# Designing an antibody Fv against a bacterial 3-hydroxyacyl-CoA dehydrogenase NAD-binding domain-containing protein

Target sequence: MSSIHKVTVLGTGVLGSQIAFQTAFSGFDVVAYDIRDEILEKAKSLFSSLAETYKQDGVAGAAEGKAEKALENLTYSSDLADAVKDADLVIEAIPEVLKLK

Starting antibody Fv: VH: EVQLQESGPSLVKPSQTLSLTCSVTGDSINNRSWSWIRKFPGNKLEYMGYILYPGATIYHPSLKSRISITRDTSKNQYYLQLNSVTTEDTATYYCARRRPDYWGQGTSVTVSS VL: DIVLTQSPATLSVTPGDSVSLSCRASQSVDERLHWYQQKSHESPRLLIKYASTLESGIPSRFSGSGSGTDFTLSINSVETEDFGMYFCQQDFDTSRTFGGGTKLEIK

Here is the predicted structure of the unmutated complex.
Amino acid sequence: MSSIHKVTVLGTGVLGSQIAFQTAFSGFDVVAYDIRDEILEKAKSLFSSLAETYKQDGVAGAAEGKAEKALENLTYSSDLADAVKDADLVIEAIPEVLKLK
Amino acid sequence: EVQLQESGPSLVKPSQTLSLTCSVTGDSINNRSWSWIRKFPGNKLEYMGYILYPGATIYHPSLKSRISITRDTSKNQYYLQLNSVTTEDTATYYCARRRPDYWGQGTSVTVSS
Amino acid sequence: DIVLTQSPATLSVTPGDSVSLSCRASQSVDERLHWYQQKSHESPRLLIKYASTLESGIPSRFSGSGSGTDFTLSINSVETEDFGMYFCQQDFDTSRTFGGGTKLEIK
Repeated sequence: MSSIHKVTVLGTGVLGSQIAFQTAFSGFDVVAYDIRDEILEKAKSLFSSLAETYKQDGVAGAAEGKAEKALENLTYSSDLADAVKDADLVIEAIPEVLKLK
Repeated sequence: EVQLQESGPSLVKPSQTLSLTCSVTGDSINNRSWSWIRKFPGNKLEYMGYILYPGATIYHPSLKSRISITRDTSKNQYYLQLNSVTTEDTATYYCARRRPDYWGQGTSVTVSS
Repeated sequence: DIVLTQSPATLSVTPGDSVSLSCRASQSVDERLHWYQQKSHESPRLLIKYASTLESGIPSRFSGSGSGTDFTLSINSVETEDFGMYFCQQDFDTSRTFGGGTKLEIK
């Protein structure tokens, strides 16, 4: 448990983004992977919205800087080998896509 | 290979604005946070602040009234502006990636009349 | 703000000695505590990340331990190239504060 620090989330759809953001909010470093940079640009906007939602909903710590810390813990990559390099855990959030491991 | 290089003046007069540029190669500034850190005479390090997507900034509270960190993604550069400098701002200034995991070479800045 | 207190301020040793450097946080930072080395006229370099994970390319004589508020950097059999400043740093919160440093110097 204490040896998990870096998590890669494969897929930045709505579910994948929520998983990635919550993981980052919990204090892990997170790589958000998707197949193209254009998809990742949309995901960045989704993460910004999630940070604001967490603050508005009164999630513990969000208004005191944890929401911004979660955004800081996120890194983006469209290179699968790079995205999983040094990952302690990989979460697949793309239910119908082959070749994402 | 990731490389960061600071540039800007080495001498600034009191009350003026210190402006520094960090040029980044080997990584995109749009994919993670980027920082400014300074080392005072006497080996004290201060984390000045950082910028992350979508351009949000977080600054050390003691600097918040006079610091600005900005970026230009088309040039893959980010910038430090520190207003109203005094001799106490004399330091070596570093740009750095993330928390940091990579540091620039550092640029020595002296604030003196 | 999370304050990191490093001790001792200066540690004088002979090459070959084994040493431990302390970093204490004013509140828990979990394992988000990192160690940097800075030699004269060089930029800092990351040695240990997440309290105990050795950064790639760093000699195995360096190790880190601790969690929460009490952290230790250990150097087994100090070499002449190890003399310099050592800083701890937390990125648990957005202040990303550094400790005051420990100077490792030759006795």

The site spans a helical face bearing Lys44, Glu68, Lys69, Leu71 and Glu72, strand residues including Asp29, Thr75 and Tyr76, and neighbouring loops. Antibody residues carry H: (heavy) or L: (light), and unprefixed residues are the target's. Numbering is sequential along each chain.

All structures and binding changes here are computed, not measured. Each design is made from, and compared with, the best so far, called the working design.

## Design 1: H:Asn31Ser/H:Ser33Ala/H:Arg99Tyr/L:Arg96Tyr

In CDR-H1, H:Asn31 lies against Tyr76, their backbones hydrogen-bonded, and H:Ser33 grazes Glu72. In the CDR3 loops, H:Arg99 forms a salt bridge with Asp29, and L:Arg96 with Glu72. Do these substitutions improve recognition?

Prediction: No, recognition worsens greatly. The antibody cannot be placed reliably. Removing both salt bridges is a plausible cause, though no substitution is isolated.

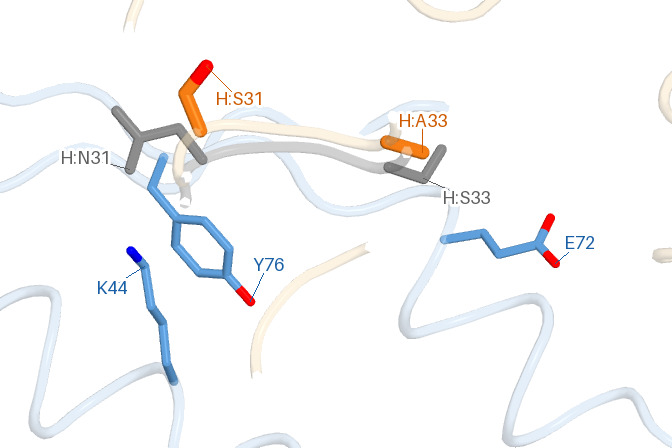
H:Asn31Ser and H:Ser33Ala with Lys44, Glu72 and Tyr76; in close-ups, old side chains are gray, new ones orange and target residues blue. The close-ups each come from a single predicted structure, whose polar contacts are dashed; some don't hold up in repeat predictions, and the text doesn't count them.

## Design 2: H:Ser33Ile/H:Tyr50Asn/L:Tyr50Phe/L:Phe92Leu

H:Tyr50 in CDR-H2 hydrogen-bonds to Glu72. L:Tyr50 in CDR-L2 rests against His5 and Asp29, hydrogen-bonding to the latter. H:Ser33 grazes Glu72, and L:Phe92 in CDR-L3 grazes Lys69. Does this variant gain or lose affinity?

Prediction: It loses much affinity. No dependable complex emerges. Both tyrosine hydroxyls are gone, but any of the substitutions could contribute.

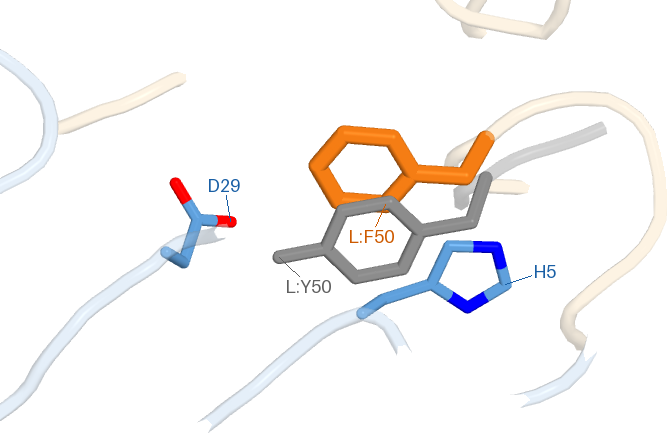
L:Tyr50Phe with His5 and Asp29, overlaid on the earlier design's pose.

## Design 3: L:Tyr50Phe

Suppose we remove only the hydroxyl of L:Tyr50, the residue touching His5 and hydrogen-bonding to Asp29. What happens to binding?

Prediction: Binding decreases sharply. The pose is again uncertain. Phenylalanine keeps the ring, so the hydrogen bond to Asp29 is probably what matters. This substitution alone could account for design 2.

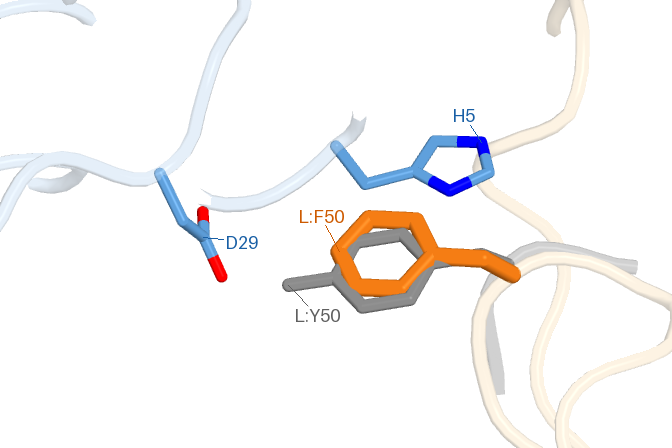
L:Tyr50Phe with His5 and Asp29.

## Design 4: H:Ile58Val/L:Tyr50Glu

H:Ile58 in CDR-H2 leans on Glu68, while L:Tyr50 meets His5 and Asp29. Does this pair raise, lower or preserve binding?

Prediction: It lowers binding greatly. No trustworthy pose results. Glutamate lacks the ring and hydroxyl and would face negative Asp29, making it the likelier cause, although valine is not tested separately.

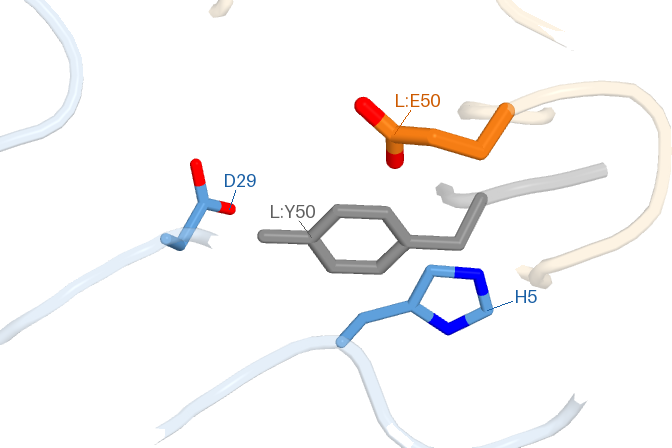
L:Tyr50Glu with His5 and Asp29.

## Design 5: H:Asn30Thr/H:Tyr53Phe/H:Arg98Lys/L:Arg96Asp

H:Asn30 in CDR-H1 makes a backbone hydrogen bond to Lys44, which H:Tyr53 in CDR-H2 also touches. H:Arg98 in CDR-H3 pairs with Asp29. L:Arg96 pairs with Glu72 but sits near positive Lys69. Compared with the working design, is affinity gained or lost?

Prediction: It is gained, and this becomes the working design. H:Thr30 adds a side-chain hydrogen bond to Lys44. H:Phe53 nestles among Lys44, Leu71, Leu74 and Tyr76, a largely hydrophobic patch suited to a plain ring. H:Lys98 lies against Glu72, and L:Asp96 pairs with Lys69, though near negative Glu72. Broader packing may help, but the credit cannot be divided.

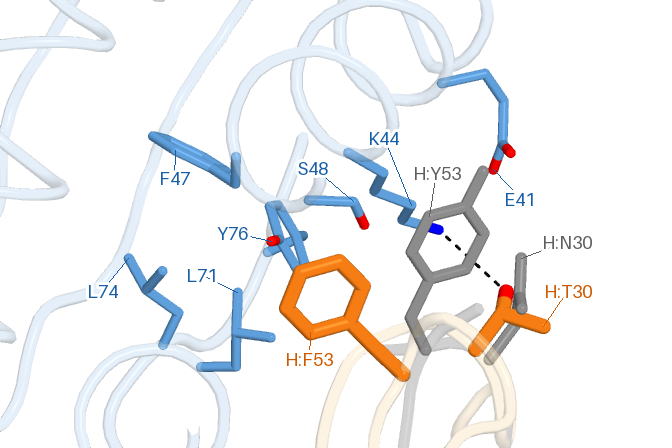
H:Tyr53Phe and H:Asn30Thr with Lys44, Leu71, Leu74 and Tyr76.

## Design 6: H:Pro54Thr

H:Pro54 in CDR-H2 only brushes Ser48 and Leu71. Does threonine improve recognition?

Prediction: No, recognition is essentially unaffected, and proline stays. Threonine just brushes Ser48, suggesting that this peripheral position contributes little.

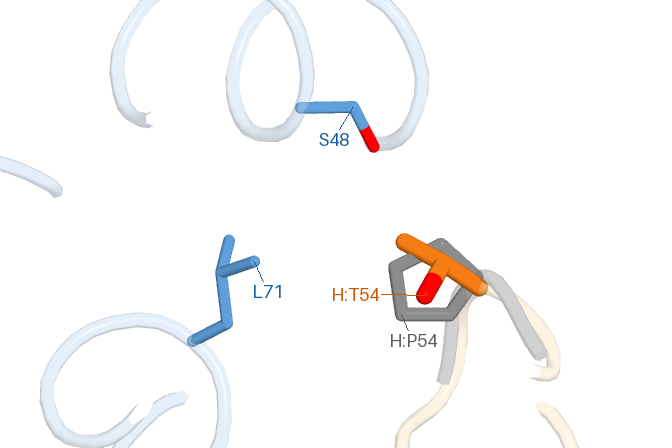
H:Pro54Thr with Ser48 and Leu71.

## Design 7: H:Arg32Ile/H:Pro54Ala/L:Arg32Ile/L:Asp96Val

H:Arg32 in CDR-H1 rests on Thr75, and H:Pro54 is peripheral. L:Arg32 in CDR-L1 pairs with Asp29 and hydrogen-bonds to Asn73 and the Gly27 backbone. L:Asp96 pairs with Lys69. Does the variant gain or lose affinity?

Prediction: It loses much affinity. Its placement is unreliable. Isoleucine cannot reproduce the polar network of L:Arg32, a likely but unisolated cause.

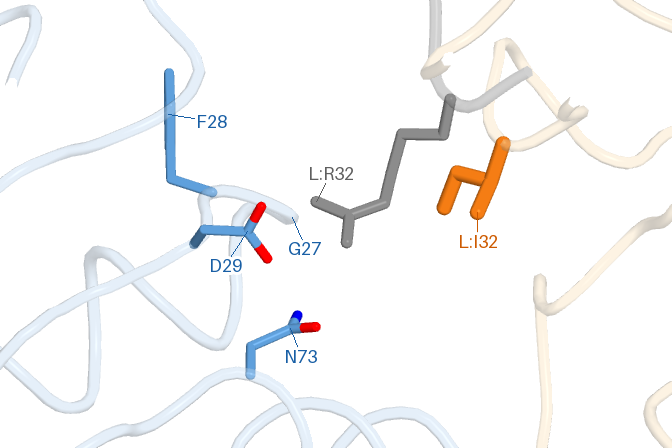
L:Arg32Ile with Gly27, Phe28, Asp29 and Asn73.

## Design 8: H:Tyr50Phe/H:Leu52Glu

In CDR-H2, H:Tyr50 hydrogen-bonds to Glu72, and H:Leu52 lies across Glu68, Leu71 and Glu72. What happens to binding when both change?

Prediction: Binding stays about level, and neither is kept. Phenylalanine still rests against Glu72, while glutamate only skims the leucine's former partners. The contacts do not explain why these losses cost so little.

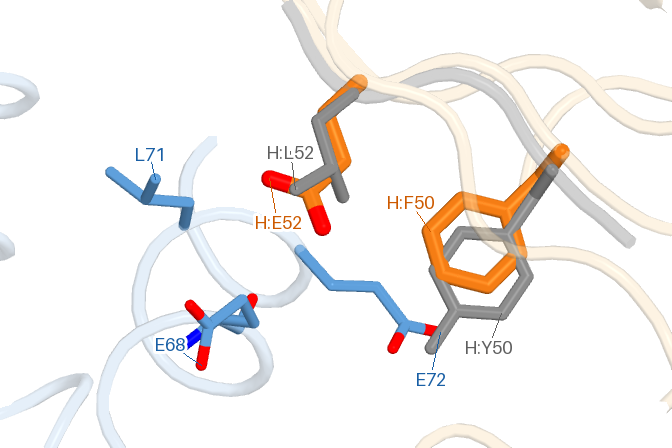
H:Leu52Glu and H:Tyr50Phe with Glu68, Leu71 and Glu72.

## Design 9: H:Ala56Ser

H:Ala56 in CDR-H2 has no persistent target contact. Does serine raise, lower or preserve binding?

Prediction: It raises binding and joins the working design. Serine makes no persistent contact either, so any benefit is presumably indirect, perhaps through loop shape.

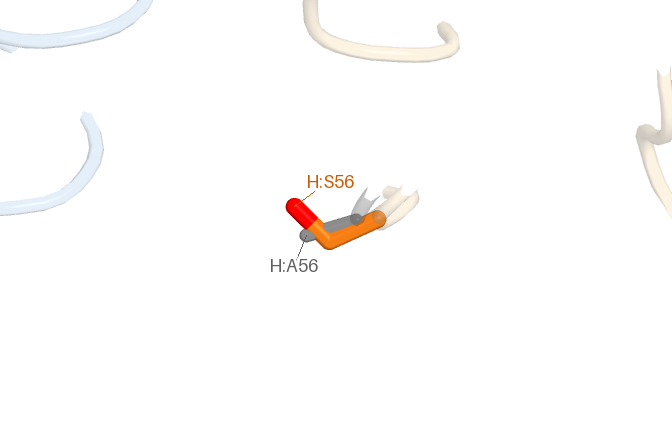
H:Ala56Ser, with no target residue close enough to draw.

## Design 10: H:Ser33Ile/H:Phe53Ile/L:Asp91Ile/L:Phe92Asn

H:Phe53 contacts Lys44, Phe47, Leu71, Leu74 and Tyr76. L:Asp91 in CDR-L3 sits near Asp29 and makes a backbone hydrogen bond to Lys69. H:Ser33 and L:Phe92 graze Glu72 and Lys69, respectively. Is affinity gained or lost?

Prediction: Much is lost. The complex cannot be modelled with confidence. Isoleucine may fill the hydrophobic patch less well than H:Phe53, but the other substitutions could also be responsible.

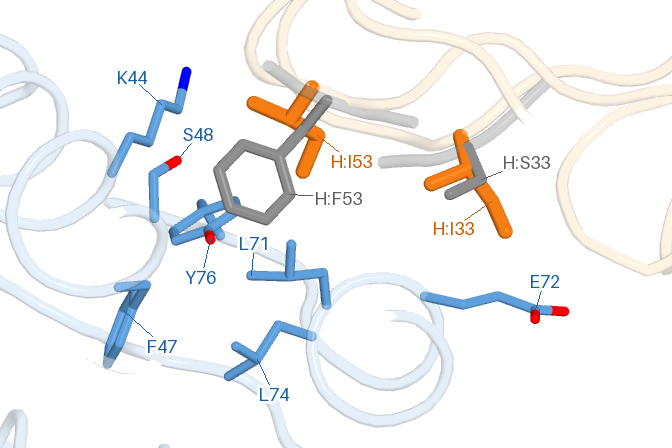
H:Phe53Ile and H:Ser33Ile with Lys44, Phe47, Leu71, Glu72, Leu74 and Tyr76, overlaid on the earlier design's pose.

## Design 11: H:Thr57Ala/L:Asp93Thr

H:Thr57 in CDR-H2 makes no lasting target contact. L:Asp93 in CDR-L3 has a backbone hydrogen bond to Lys69. Does this pair improve recognition?

Prediction: Yes, recognition improves greatly, and both enter the working design. Yet H:Ala57 has no lasting contact, L:Thr93 only grazes Lys69, and L:Asp96 loses its salt bridge. The contacts do not explain the gain, and neither substitution is isolated.

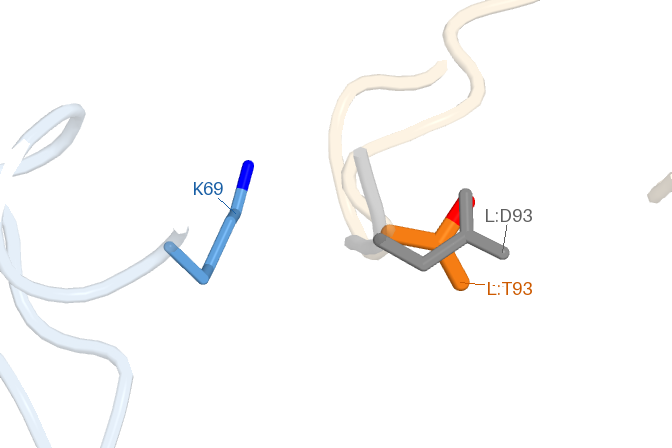
L:Asp93Thr with Lys69.

## Design 12: H:Thr30Ile

H:Thr30 hydrogen-bonds to Lys44 through both backbone and side chain. Does the isoleucine variant gain or lose affinity?

Prediction: It loses much affinity. Only the backbone bond survives, and H:Leu52 loses contact with Glu68. Isoleucine is branched like threonine but has no hydroxyl, which points to the side-chain bond as important.

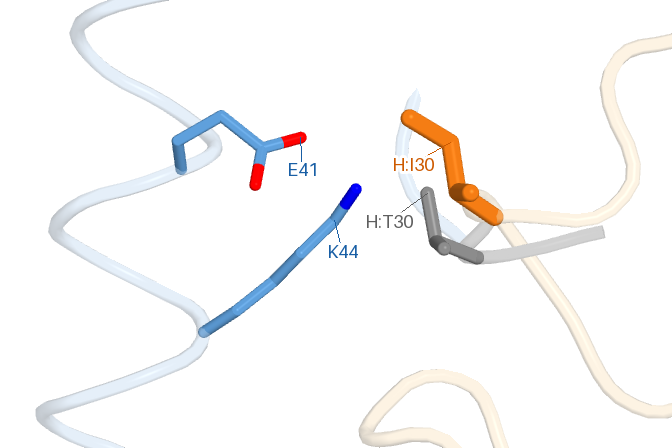
H:Thr30Ile with Glu41 and Lys44.

## Design 13: H:Thr30Asn

Now the same threonine, with its hydrogen bonds to Lys44, reverts to the original asparagine. What happens to binding?

Prediction: Binding decreases sharply. Asparagine keeps the backbone bond, but its side chain bonds to Glu41 instead. H:Phe53 loses Leu71 and Leu74, and H:Leu52 loses Glu68. Polarity alone seems insufficient: threonine's bond to Lys44 may help seat the neighbouring CDR-H2.

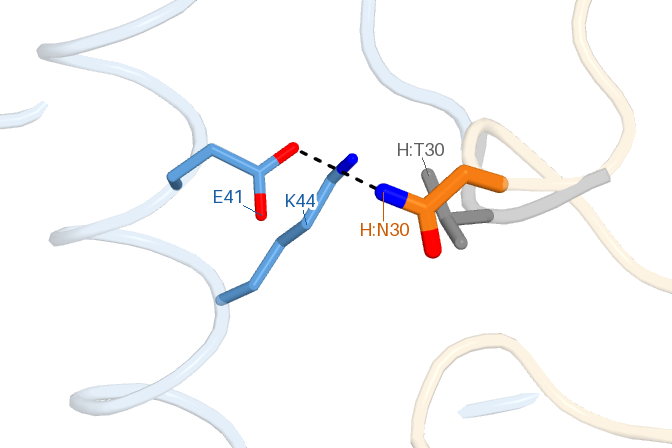
H:Thr30Asn with Glu41 and Lys44.

## Design 14: H:Tyr50Asp/L:Phe92His

H:Tyr50 lies against Glu72 and hydrogen-bonds to it, while L:Phe92 grazes Lys69. Does this pair raise, lower or preserve binding?

Prediction: It roughly preserves binding, and the working design stands. Aspartate puts negative charge near Glu72, and histidine still grazes Lys69. Together with design 8, this suggests that H:Tyr50 is dispensable, unlike L:Tyr50.

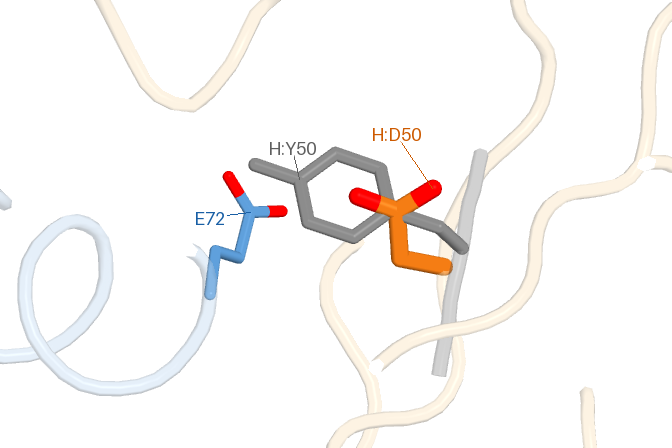
H:Tyr50Asp with Glu72.

## Design 15: H:Lys98Asn

In the working design, H:Lys98 rests against Glu72 and forms a salt bridge with it. Does asparagine gain or lose affinity?

Prediction: It loses affinity. Short and neutral, asparagine only brushes Thr75. Engaging Glu72 from here probably takes both length and positive charge.

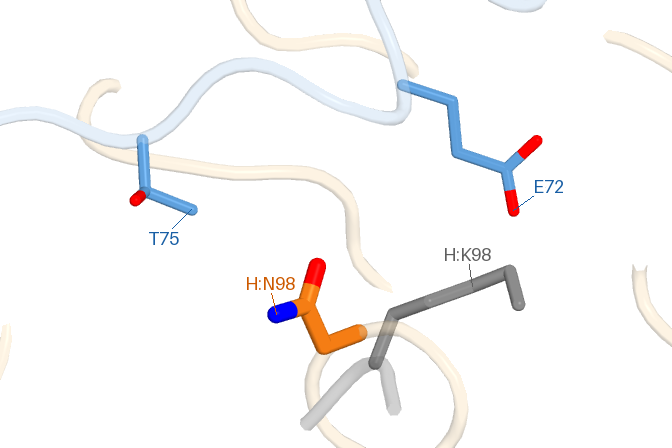
H:Lys98Asn with Glu72 and Thr75.

## Design 16: H:Arg32Glu/L:Phe92Leu

H:Arg32 rests on Thr75, and L:Phe92 grazes Lys69. Do these substitutions improve recognition?

Prediction: No, recognition worsens. Glutamate adds a hydrogen bond to Thr75, and leucine still grazes Lys69, but H:Lys98 leaves Glu72 for Asn73. As in design 15, that lost salt bridge may be the cost, though neither substitution is isolated.

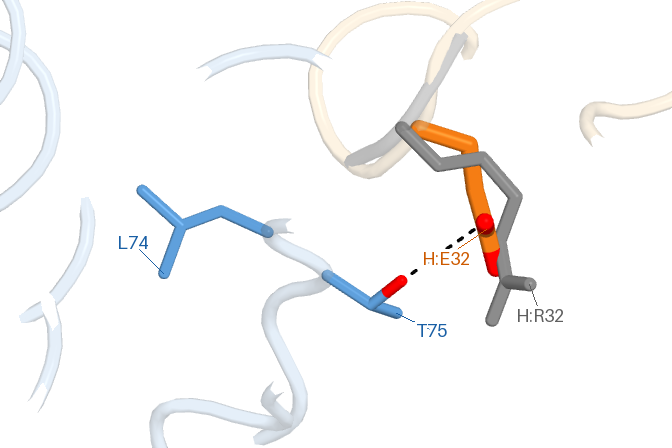
H:Arg32Glu with Leu74 and Thr75.

## Design 17: H:Leu52Glu

H:Leu52 spans Glu68, Leu71 and Glu72. With glutamate introduced alone, does the variant gain or lose affinity?

Prediction: It loses much affinity. Packing gives way to a hydrogen bond with the Glu72 backbone, and H:Ile58 loses Glu68. An acid seems ill suited to this acidic, partly hydrophobic surface. Design 8 tolerates it, however, alongside H:Tyr50Phe in an earlier background, so the penalty appears to depend on context.

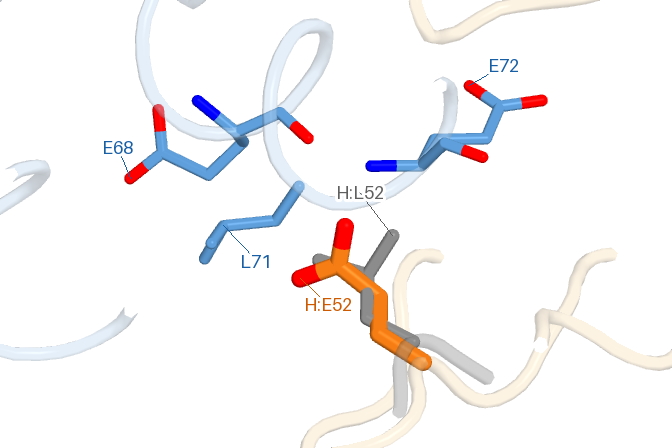
H:Leu52Glu with Glu68, Leu71 and Glu72.

## Design 18: H:Thr30Leu/H:Leu52Lys/H:Lys98Tyr/L:Thr94Glu

H:Thr30 bonds to Lys44, H:Leu52 spans Glu68, Leu71 and Glu72, and H:Lys98 pairs with Glu72. L:Thr94 in CDR-L3 leans on Lys69. What happens to binding when all four change?

Prediction: Binding decreases sharply. No credible pose remains. Losing the threonine hydroxyl at H:30 and the charge at H:98 would fit earlier results, though the individual effects are unknown.

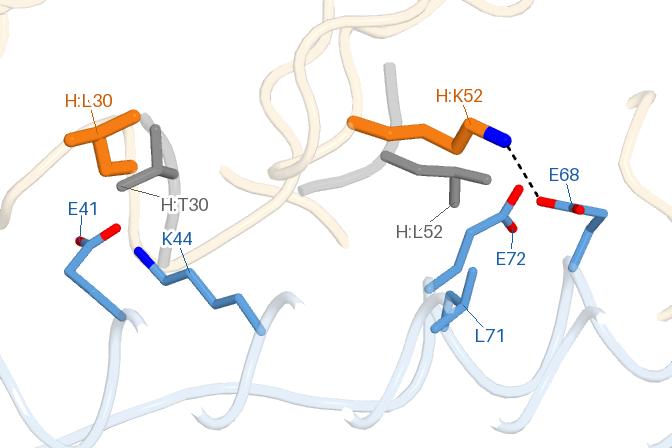
H:Leu52Lys and H:Thr30Leu with Glu41, Lys44, Glu68, Leu71 and Glu72.

## The final design

Design 11 is the best overall, with a confidently modelled interface and far better predicted binding than the start. It carries H:Asn30Thr/H:Tyr53Phe/H:Ala56Ser/H:Thr57Ala/H:Arg98Lys/L:Asp93Thr/L:Arg96Asp.

Final sequence: VH: EVQLQESGPSLVKPSQTLSLTCSVTGDSITNRSWSWIRKFPGNKLEYMGYILFPGSAIYHPSLKSRISITRDTSKNQYYLQLNSVTTEDTATYYCARKRPDYWGQGTSVTVSS VL: DIVLTQSPATLSVTPGDSVSLSCRASQSVDERLHWYQQKSHESPRLLIKYASTLESGIPSRFSGSGSGTDFTLSINSVETEDFGMYFCQQDFTTSDTFGGGTKLEIK

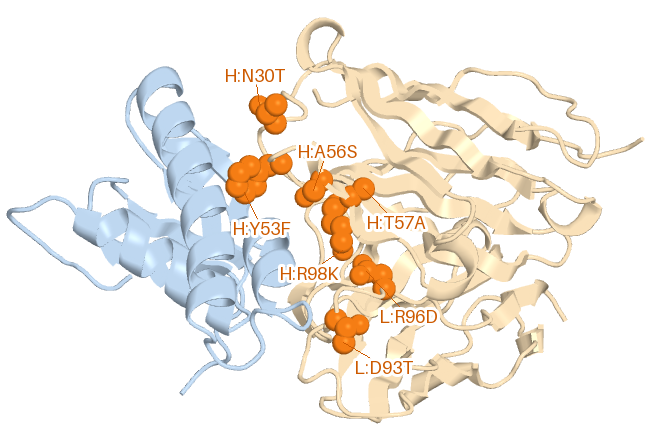
The final complex, with the target pale blue, the binder pale orange and side chains that differ from the start as orange spheres.

## What this target wants

The predictions most clearly favor two hydroxyls: L:Tyr50 bonding to Asp29 and H:Thr30 bonding to Lys44. They also favor a long, positive side chain at H:98 for Glu72 and, in the final background, leucine at H:52 against Leu71 and its flanking glutamates.

With less direct evidence, they favor H:Phe53 in the patch formed by Lys44, Leu71, Leu74 and Tyr76, and L:Arg32 and H:Arg99 paired with Asp29. H:Ser56 and the H:Ala57/L:Thr93 pair improve predicted binding for reasons the contacts do not reveal, while H:50, H:54 and L:92 appear more tolerant.

The predictions argue against removing either key hydroxyl, pulling H:Lys98 away from Glu72, or trading the packing at H:52 for an acid. A new hydrogen bond elsewhere does not offset such losses in these models.